# Nanobody substitutions against the RelE toxin

An arginine on a loop of RelE, the toxin of a bacterial addiction module, meets both the framework and CDR3 of the starting nanobody. It belongs to an arginine-rich site spread over helices, strands and loops.

Target sequence: MSRRIVFRPEAEDDVLEVRQWYESRRAGLGNEFGQAVDALMTRIGANPFLFQRVHLETRRAVLSDFPYAIYFRPTDDEIVVLAVHGRQDPSRWRTRA

Starting nanobody: QVQLVESGGGLVQAGGSLRLSCAASGSIFSDYHFGWYRQAPGKQRELVAVITVGGRTLYADSVEGRSTISSDNAKNTVYLQLSSLKPEDTAVYYCNADLVDATDDEEDYDYWGQGTQVTVSS

Predicted starting complex, target first:
């Protein structure tokens, strides 16, 4: 692979928070979310420039199976994952954190 | 490129039910996640429900157990069924469409309707 994938700590926290919320709804659903993130990161790694730029050099890739998107910035050497947020971010897990 | 028109709002008694509709046009319906949001006077717009292209749903705590989001691809329409309505549900309800595979060729990636008023009397 030509670019390594790097998650910022806040983006790691985003994924963990959403995984935990889905797992509380149904056993195994948090793992399904994690797998969806991994699959989309594979697509981003293959060609990060296919995804729409939404602010400066930050690009957005939408998960097809979950109402969340991955926000990332490609550089020469890296794909930096900045956030994993839902536009329809459920207030439930944010208020329980 | 999608245009969204909400309907089905109105005045309803507490404990009643209402079905909101969102007609989508101008683009391929199956390319979008759809959602319903609401905004009460003086408050920020908040999530009510989302349905993904694959049919997975997500509900805000405030409406979970008394709401159902659904879609009808043949009619290009998204529905929000609300039951056991409370005065706190009074708001303008907005339909939203979020383009899943947006590229730099798109002018925008999320679209909003003009809203429909729901008023729940006690």
């Amino acid at each position: 692979m030509s670019r390594r994938i790097v998650f910022r700590p806040e983006a790691e926290d985003d994924v963990l928070e959403v995984r935990q919320w889905y797992e509380s709804r149904r056993a195994g659903l948090g793992n399904e979310f994690g797998q969806a993130v991994d699959a989309l990161m594979t697509r981003i790694g293959a060609n990060p420039f296919l995804f729409q730029r939404v602010h400066l050099e930050t690009r957005r890739a939408v998960l097809s199976d979950f109402p969340y998107a991955i926000y990332f910035r490609p550089t020469d050497d890296e794909i930096v994952v900045l956030a994993v947020h839902g536009r329809q971010d459920p207030s439930r897990w944010r208020t329980r954190a | 490129q999608v245009q969204l028109v909400e309907s089905g709002g109105g005045l309803v008694q507490a404990g009643g039910s209402l079905r909101l509709s969102c007609a989508a046009s101008g683009s391929i319906f199956s390319d979008y996640h759809f959602g319903w949001y609401r905004q009460a006077p003086g408050k920020q717009r908040e999530l009510v429900a989302v349905i993904t292209v694959g049919g997975r749903t997500l509900y805000a705590d405030s409406v979970e157990g008394r709401s159902t989001i659904s879609s009808d691809n043949a009619k290009n329409t998204v529905y929000l069924q609300l039951s056991s309505l409370k005065p706190e549900d009074t708001a303008v309800y907005y339909c939203n469409a979020d383009l899943v595979d947006a590229t730099d060729d798109e002018e925008d990636y999320d679209y909003w309707g003009q809203g429909t008023q729901v008023t729940v009397s006690s």

Nothing here is measured: the structures are models, and every effect on binding is a computational judgement of the modelled interface. Numbering is sequential along each chain, with no antibody scheme.

## 1. Isoleucine 28 to asparagine

Following the substitution of isoleucine 28 to asparagine, the binder is predicted to hold the target more tightly. Neither residue makes steady target contact from this CDR1 position. Elsewhere, binder Tyr37 gains a hydrogen bond to target Arg87 and binder Val100 packs against target Ser64, so the effect may be indirect. This mutant becomes the running best.

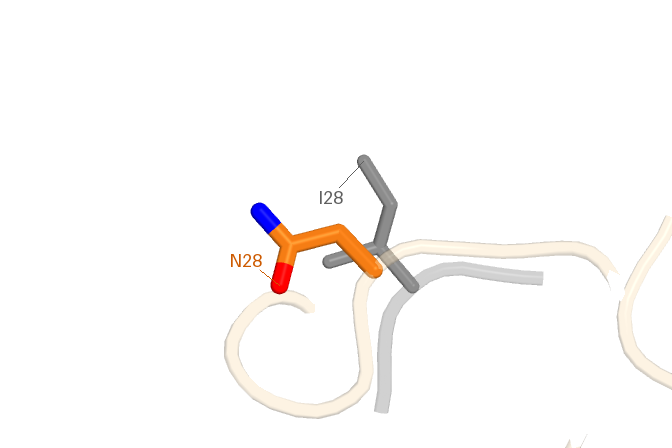
Isoleucine 28 to asparagine, with the old side chain gray, the new one orange and no target residue (blue in other close-ups) near enough to draw. Only one of the repeated predictions is pictured each time, with dashes for its possible hydrogen bonds; the discussion ignores those that don't recur across predictions.

## 2. Tyrosine 109 to phenylalanine

Once tyrosine 109 is changed to phenylalanine, predicted binding is neither tighter nor weaker. Both CDR3 rings rest against target Gln52, Val54 and Arg60, which suggests that the hydroxyl is dispensable. Tyrosine stays.

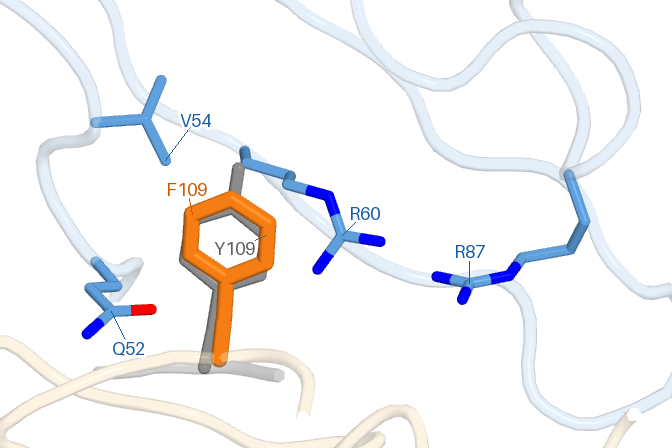
Tyrosine 109 to phenylalanine, with target Gln52, Val54, Arg60 and Arg87.

## 3. Glutamate 106 to serine

The modelled complex bearing glutamate 106 to serine is about as tight as the running best. This CDR3 position bonds to target Gln52 through its backbone, which serine does equally well. Binder Leu47 gains contact with target Arg87, without net benefit, and the substitution is dropped.

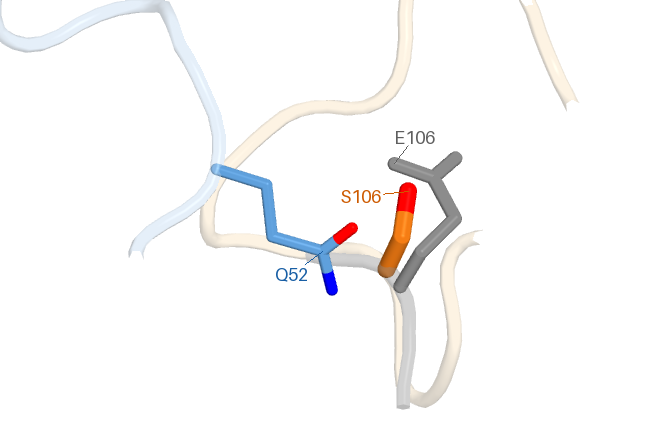
Glutamate 106 to serine, with target Gln52.

## 4. Arginine 56 to lysine

The predicted consequence of arginine 56 to lysine is weakened binding. In CDR2, the arginine forms a salt bridge with target Glu32, hydrogen-bonds to the Asp65 backbone and lies against Phe66, despite the like charge of Arg26 nearby. Lysine keeps only the Phe66 contact. Positive charge alone seems insufficient without the reach and spread of the guanidinium group, and arginine stays.

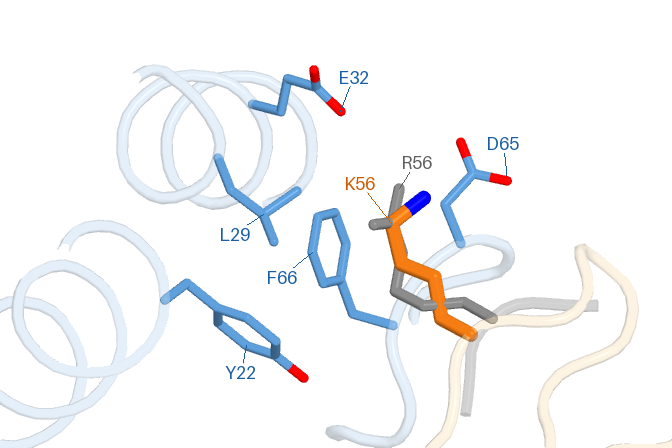
Arginine 56 to lysine, with target Glu32, Asp65 and Phe66 among the residues drawn.

## 5. Asparagine 96 to lysine

Changing asparagine 96 to lysine is expected to make a looser binder. The CDR3 asparagine hydrogen-bonds to target Arg87, whereas lysine finds no lasting partner. Arg87 also loses a hydrogen bond from binder Tyr37 and its salt bridge with binder Asp98, and new packing by binder Leu47 and Leu58 does not compensate. A positive charge beside the arginine probably upsets this network. The mutant is set aside.

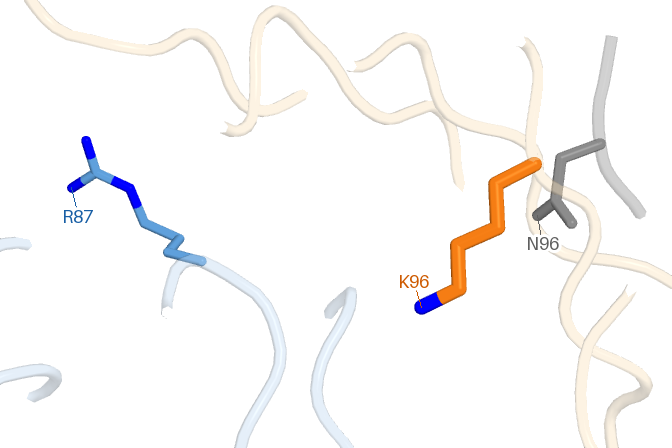
Asparagine 96 to lysine, with target Arg87.

## 6. Leucine 58 to valine

Introduced into the running best, leucine 58 to valine produces no net change in predicted binding. The shorter CDR2 side chain still meets target Pro67 but no longer reaches Trp21, so that contact appears to add little here. Leucine is retained.

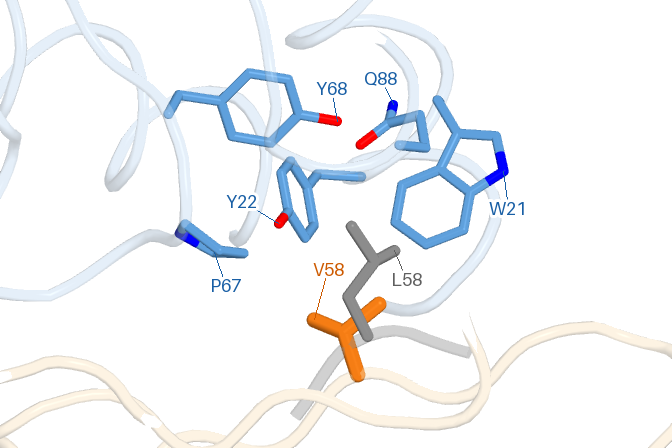
Leucine 58 to valine, with target Trp21, Pro67 and their neighbours.

## 7. Threonine 52 to tyrosine

After threonine 52 is changed to tyrosine, the binder is predicted to bind far less tightly. The CDR2 threonine sits against target Phe66 and Pro67. The mutant cannot be placed reliably on the target, so its contacts are unknown, though the ring may simply be too large. Threonine stays.

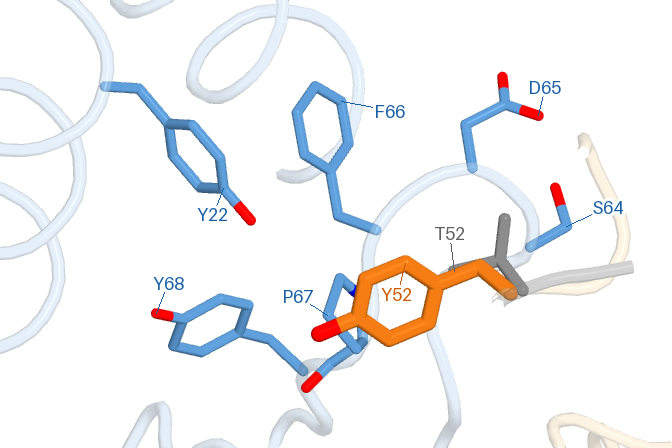
Threonine 52 to tyrosine, laid onto the earlier design's pose, with target Phe66, Pro67 and their neighbours.

## 8. Arginine 56 to asparagine

With arginine 56 changed to asparagine, the nanobody becomes a weaker binder in the model. Asparagine keeps the hydrogen bond to the backbone of target Asp65 but gives up Glu32 and Phe66. Like lysine, it does only part of the arginine's job and lacks the salt bridge, a plausible shared cause. The running best is unchanged.

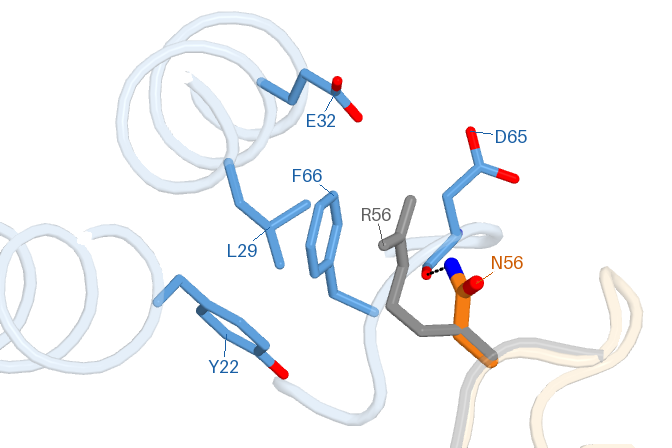
Arginine 56 to asparagine, with target Glu32, Asp65 and Phe66 among the residues drawn.

## 9. Threonine 52 to lysine

The complex bearing threonine 52 to lysine is predicted to be much looser. As with tyrosine, no trustworthy binding mode emerges. The snug space by target Phe66 and Pro67 probably cannot take a long, charged side chain, and the mutant is discarded.

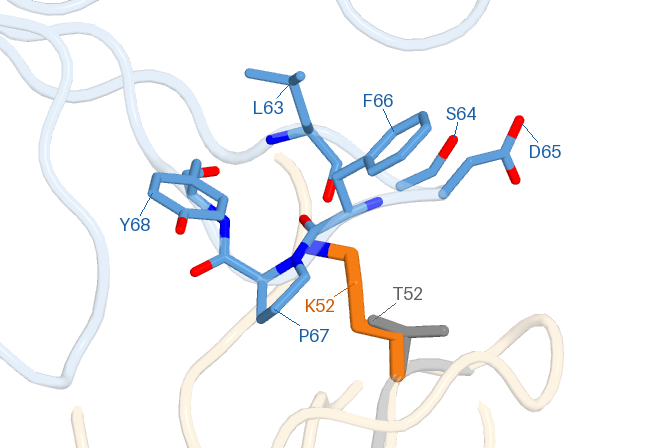
Threonine 52 to lysine, laid onto the earlier design's pose, with target residues Leu63 through Tyr68.

## 10. Tyrosine 109 to lysine

The computed consequence of tyrosine 109 to lysine is weaker binding. Lysine still touches target Gln52 but leaves Val54 and Arg60, and binder Tyr37 trades a hydrogen bond to target Arg87 for packing. A flexible cation is presumably a poor replacement for a flat ring beside an arginine. Tyrosine stays.

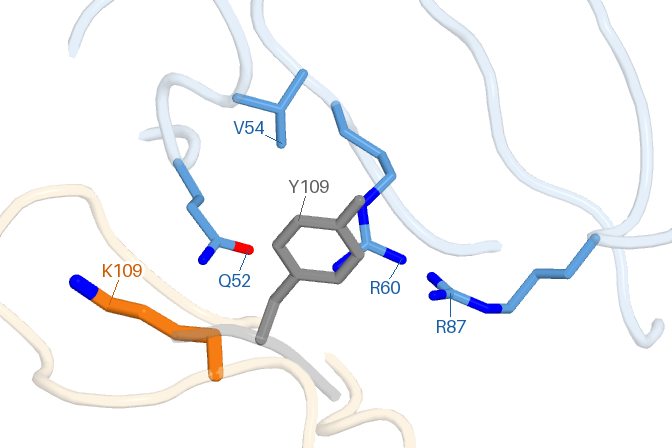
Tyrosine 109 to lysine, with target Gln52, Val54, Arg60 and Arg87.

## 11. Aspartate 101 to alanine

Aspartate 101 to alanine is expected to make the binder looser than the running best. The CDR3 aspartate pairs with Arg43 on a target helix, while alanine makes no steady contact. Binder Leu47 also slips off target Gln88. The lost salt bridge is the simplest explanation, and aspartate is kept.

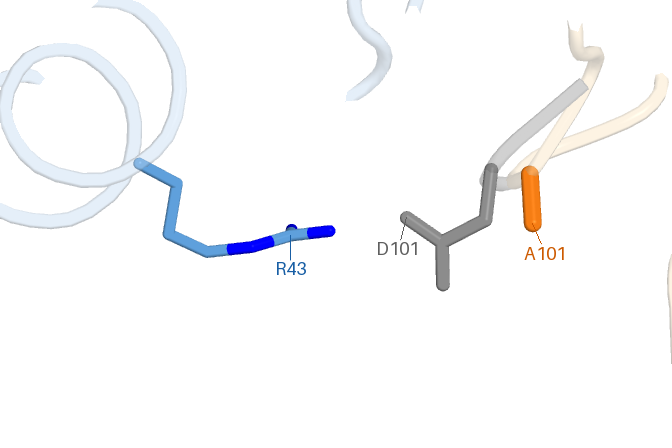
Aspartate 101 to alanine, with target Arg43.

## 12. Glutamate 106 to aspartate

Introduced into the running best, glutamate 106 to aspartate produces a large predicted gain in binding. The backbone hydrogen bond to target Gln52 persists, and the backbone of binder Thr103 now bonds to Gln52 too. Since serine brings no gain, shortening alone is an unlikely cause. A carboxylate held close to the main chain may help shape the loop. This mutant becomes the running best.

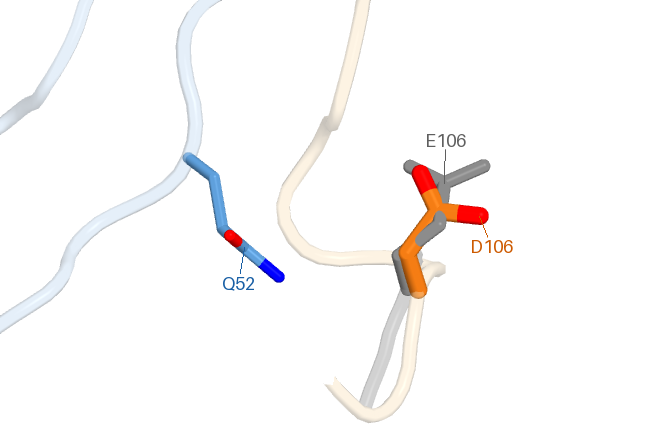
Glutamate 106 to aspartate, with target Gln52.

## 13. Aspartate 98 to alanine

Following aspartate 98 to alanine, the binder is predicted to hold the target far less tightly. This CDR3 aspartate forms salt bridges with target Arg60 and Arg87, whereas alanine only grazes Arg60. Binder Tyr37 and Val50 also lose interactions with Arg87, and a new salt bridge from binder Asp110 to Arg60 does not make up the loss. Asp98 appears to organize this basic patch, and it stays.

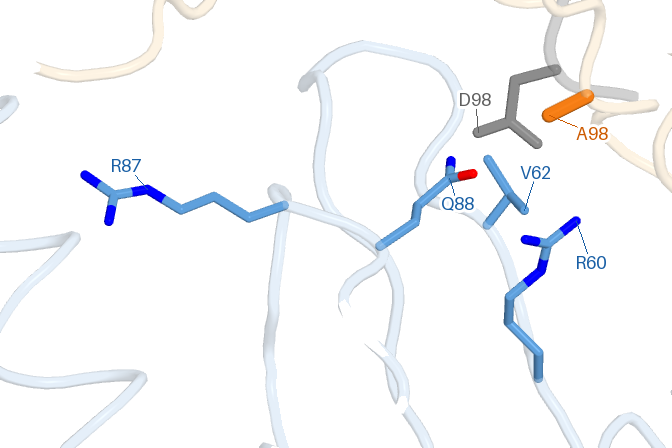
Aspartate 98 to alanine, with target Arg60, Val62, Arg87 and Gln88.

## 14. Tyrosine 109 to tryptophan

Once tyrosine 109 is changed to tryptophan, the nanobody is a weaker binder by prediction. Tryptophan meets the same target residues, Gln52, Val54 and Arg60, so the contacts do not explain the loss. The larger ring may fit less well. It is not carried forward.

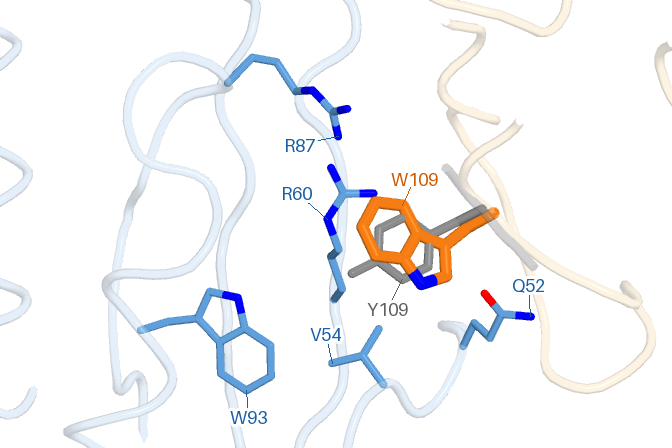
Tyrosine 109 to tryptophan, with target Gln52, Val54, Arg60, Arg87 and Trp93.

## 15. Glycine 54 to alanine

The modelled complex bearing glycine 54 to alanine is tighter than the running best. The CDR2 glycine only brushes target Ser64, while alanine settles against Asp65. Binder His33 also gains packing with target Val62, and binder Tyr37 with target Pro90. The methyl group may fill a small gap and stiffen the loop. This mutant becomes the running best.

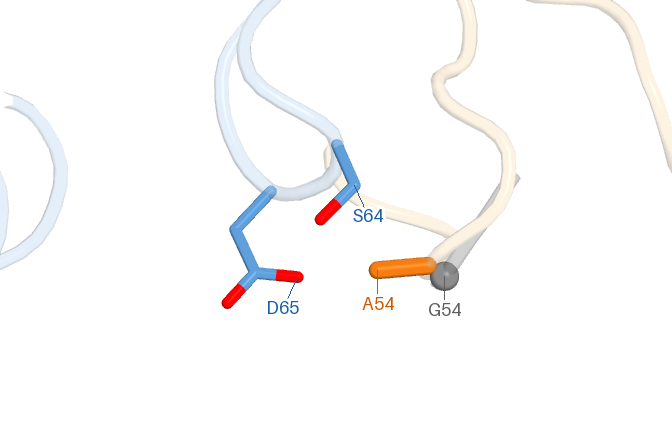
Glycine 54 to alanine, with target Ser64 and Asp65.

## 16. Tyrosine 109 to leucine

The predicted consequence of tyrosine 109 to leucine is greatly weakened binding. Leucine still touches target Gln52, Val54 and Arg60, but binder His33, Tyr37 and Leu58 lose contact with target Val62, Pro90 and Gln88, respectively. Hydrophobicity is apparently not enough: among the replacements tried, only phenylalanine matches tyrosine, which points to ring shape and size. Tyrosine stays.

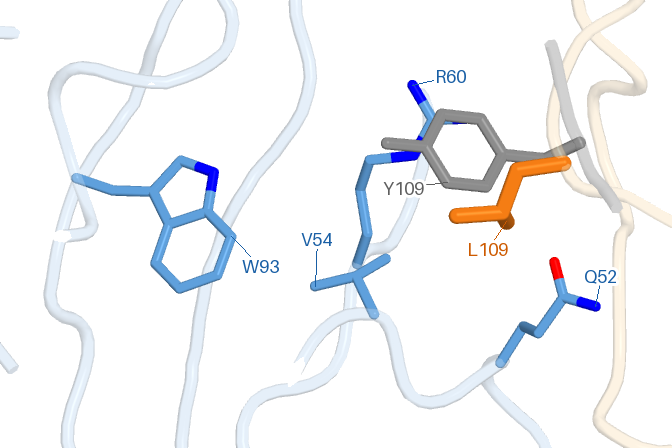
Tyrosine 109 to leucine, with target Gln52, Val54, Arg60 and Trp93.

## 17. Threonine 52 to serine

Threonine 52 to serine is expected to make a far looser binder. Serine keeps contact with target Phe66 and Pro67 and exchanges packing against Asp65 for a hydrogen bond to its backbone. Binder Leu58 shifts from target Trp21 and Pro67 to Tyr68 and Gly86, and binder Tyr37 leaves target Pro90. With both larger and smaller residues faring badly, threonine's compact, branched shape seems to set how CDR2 sits. It is retained.

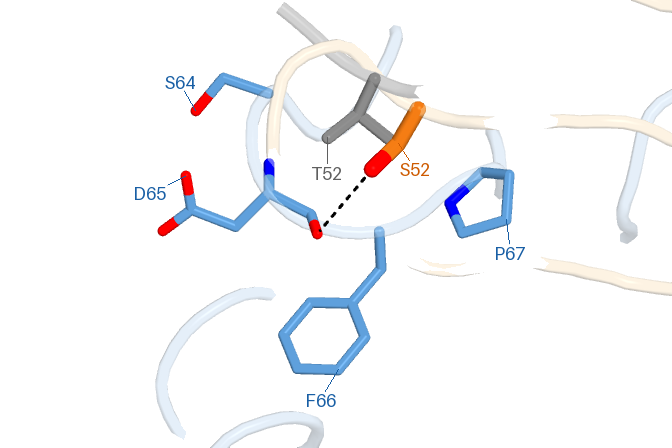
Threonine 52 to serine, with target Ser64, Asp65, Phe66 and Pro67.

## What RelE wants from a binder

The best design overall combines isoleucine 28 to asparagine, glutamate 106 to aspartate and glycine 54 to alanine. Its interface is modelled with confidence, and it is predicted to bind far better than the starting nanobody.

Final sequence: QVQLVESGGGLVQAGGSLRLSCAASGSNFSDYHFGWYRQAPGKQRELVAVITVAGRTLYADSVEGRSTISSDNAKNTVYLQLSSLKPEDTAVYYCNADLVDATDDDEDYDYWGQGTQVTVSS

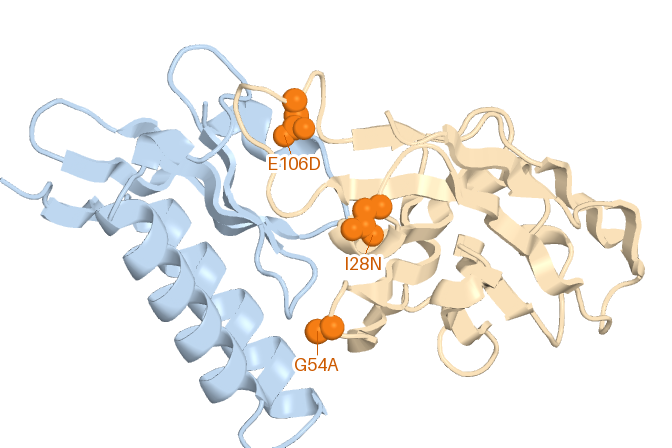
The final complex, with the target pale blue, the binder pale orange and the side chains that differ from the start as orange spheres.

The predictions favor an acidic CDR3 facing the target's arginines. Binder Asp98 pairs with target Arg60 and Arg87, and binder Asp101 with target Arg43, while the neutral binder Asn96 hydrogen-bonds to Arg87. Binder position 106 does best as aspartate, and position 109 as tyrosine or phenylalanine.

In CDR2, they favor threonine at 52 and alanine at 54 against the target's Asp65 to Pro67 loop, with arginine at 56 to reach target Glu32. Binder position 58 accepts leucine or valine, and asparagine is preferred to isoleucine at 28 in CDR1, away from the interface.

The predictions argue against lysine near target Arg60 and Arg87, removing the binder's carboxylates at 98 or 101, replacing its Arg56, enlarging or trimming its Thr52, and placing leucine or tryptophan at 109.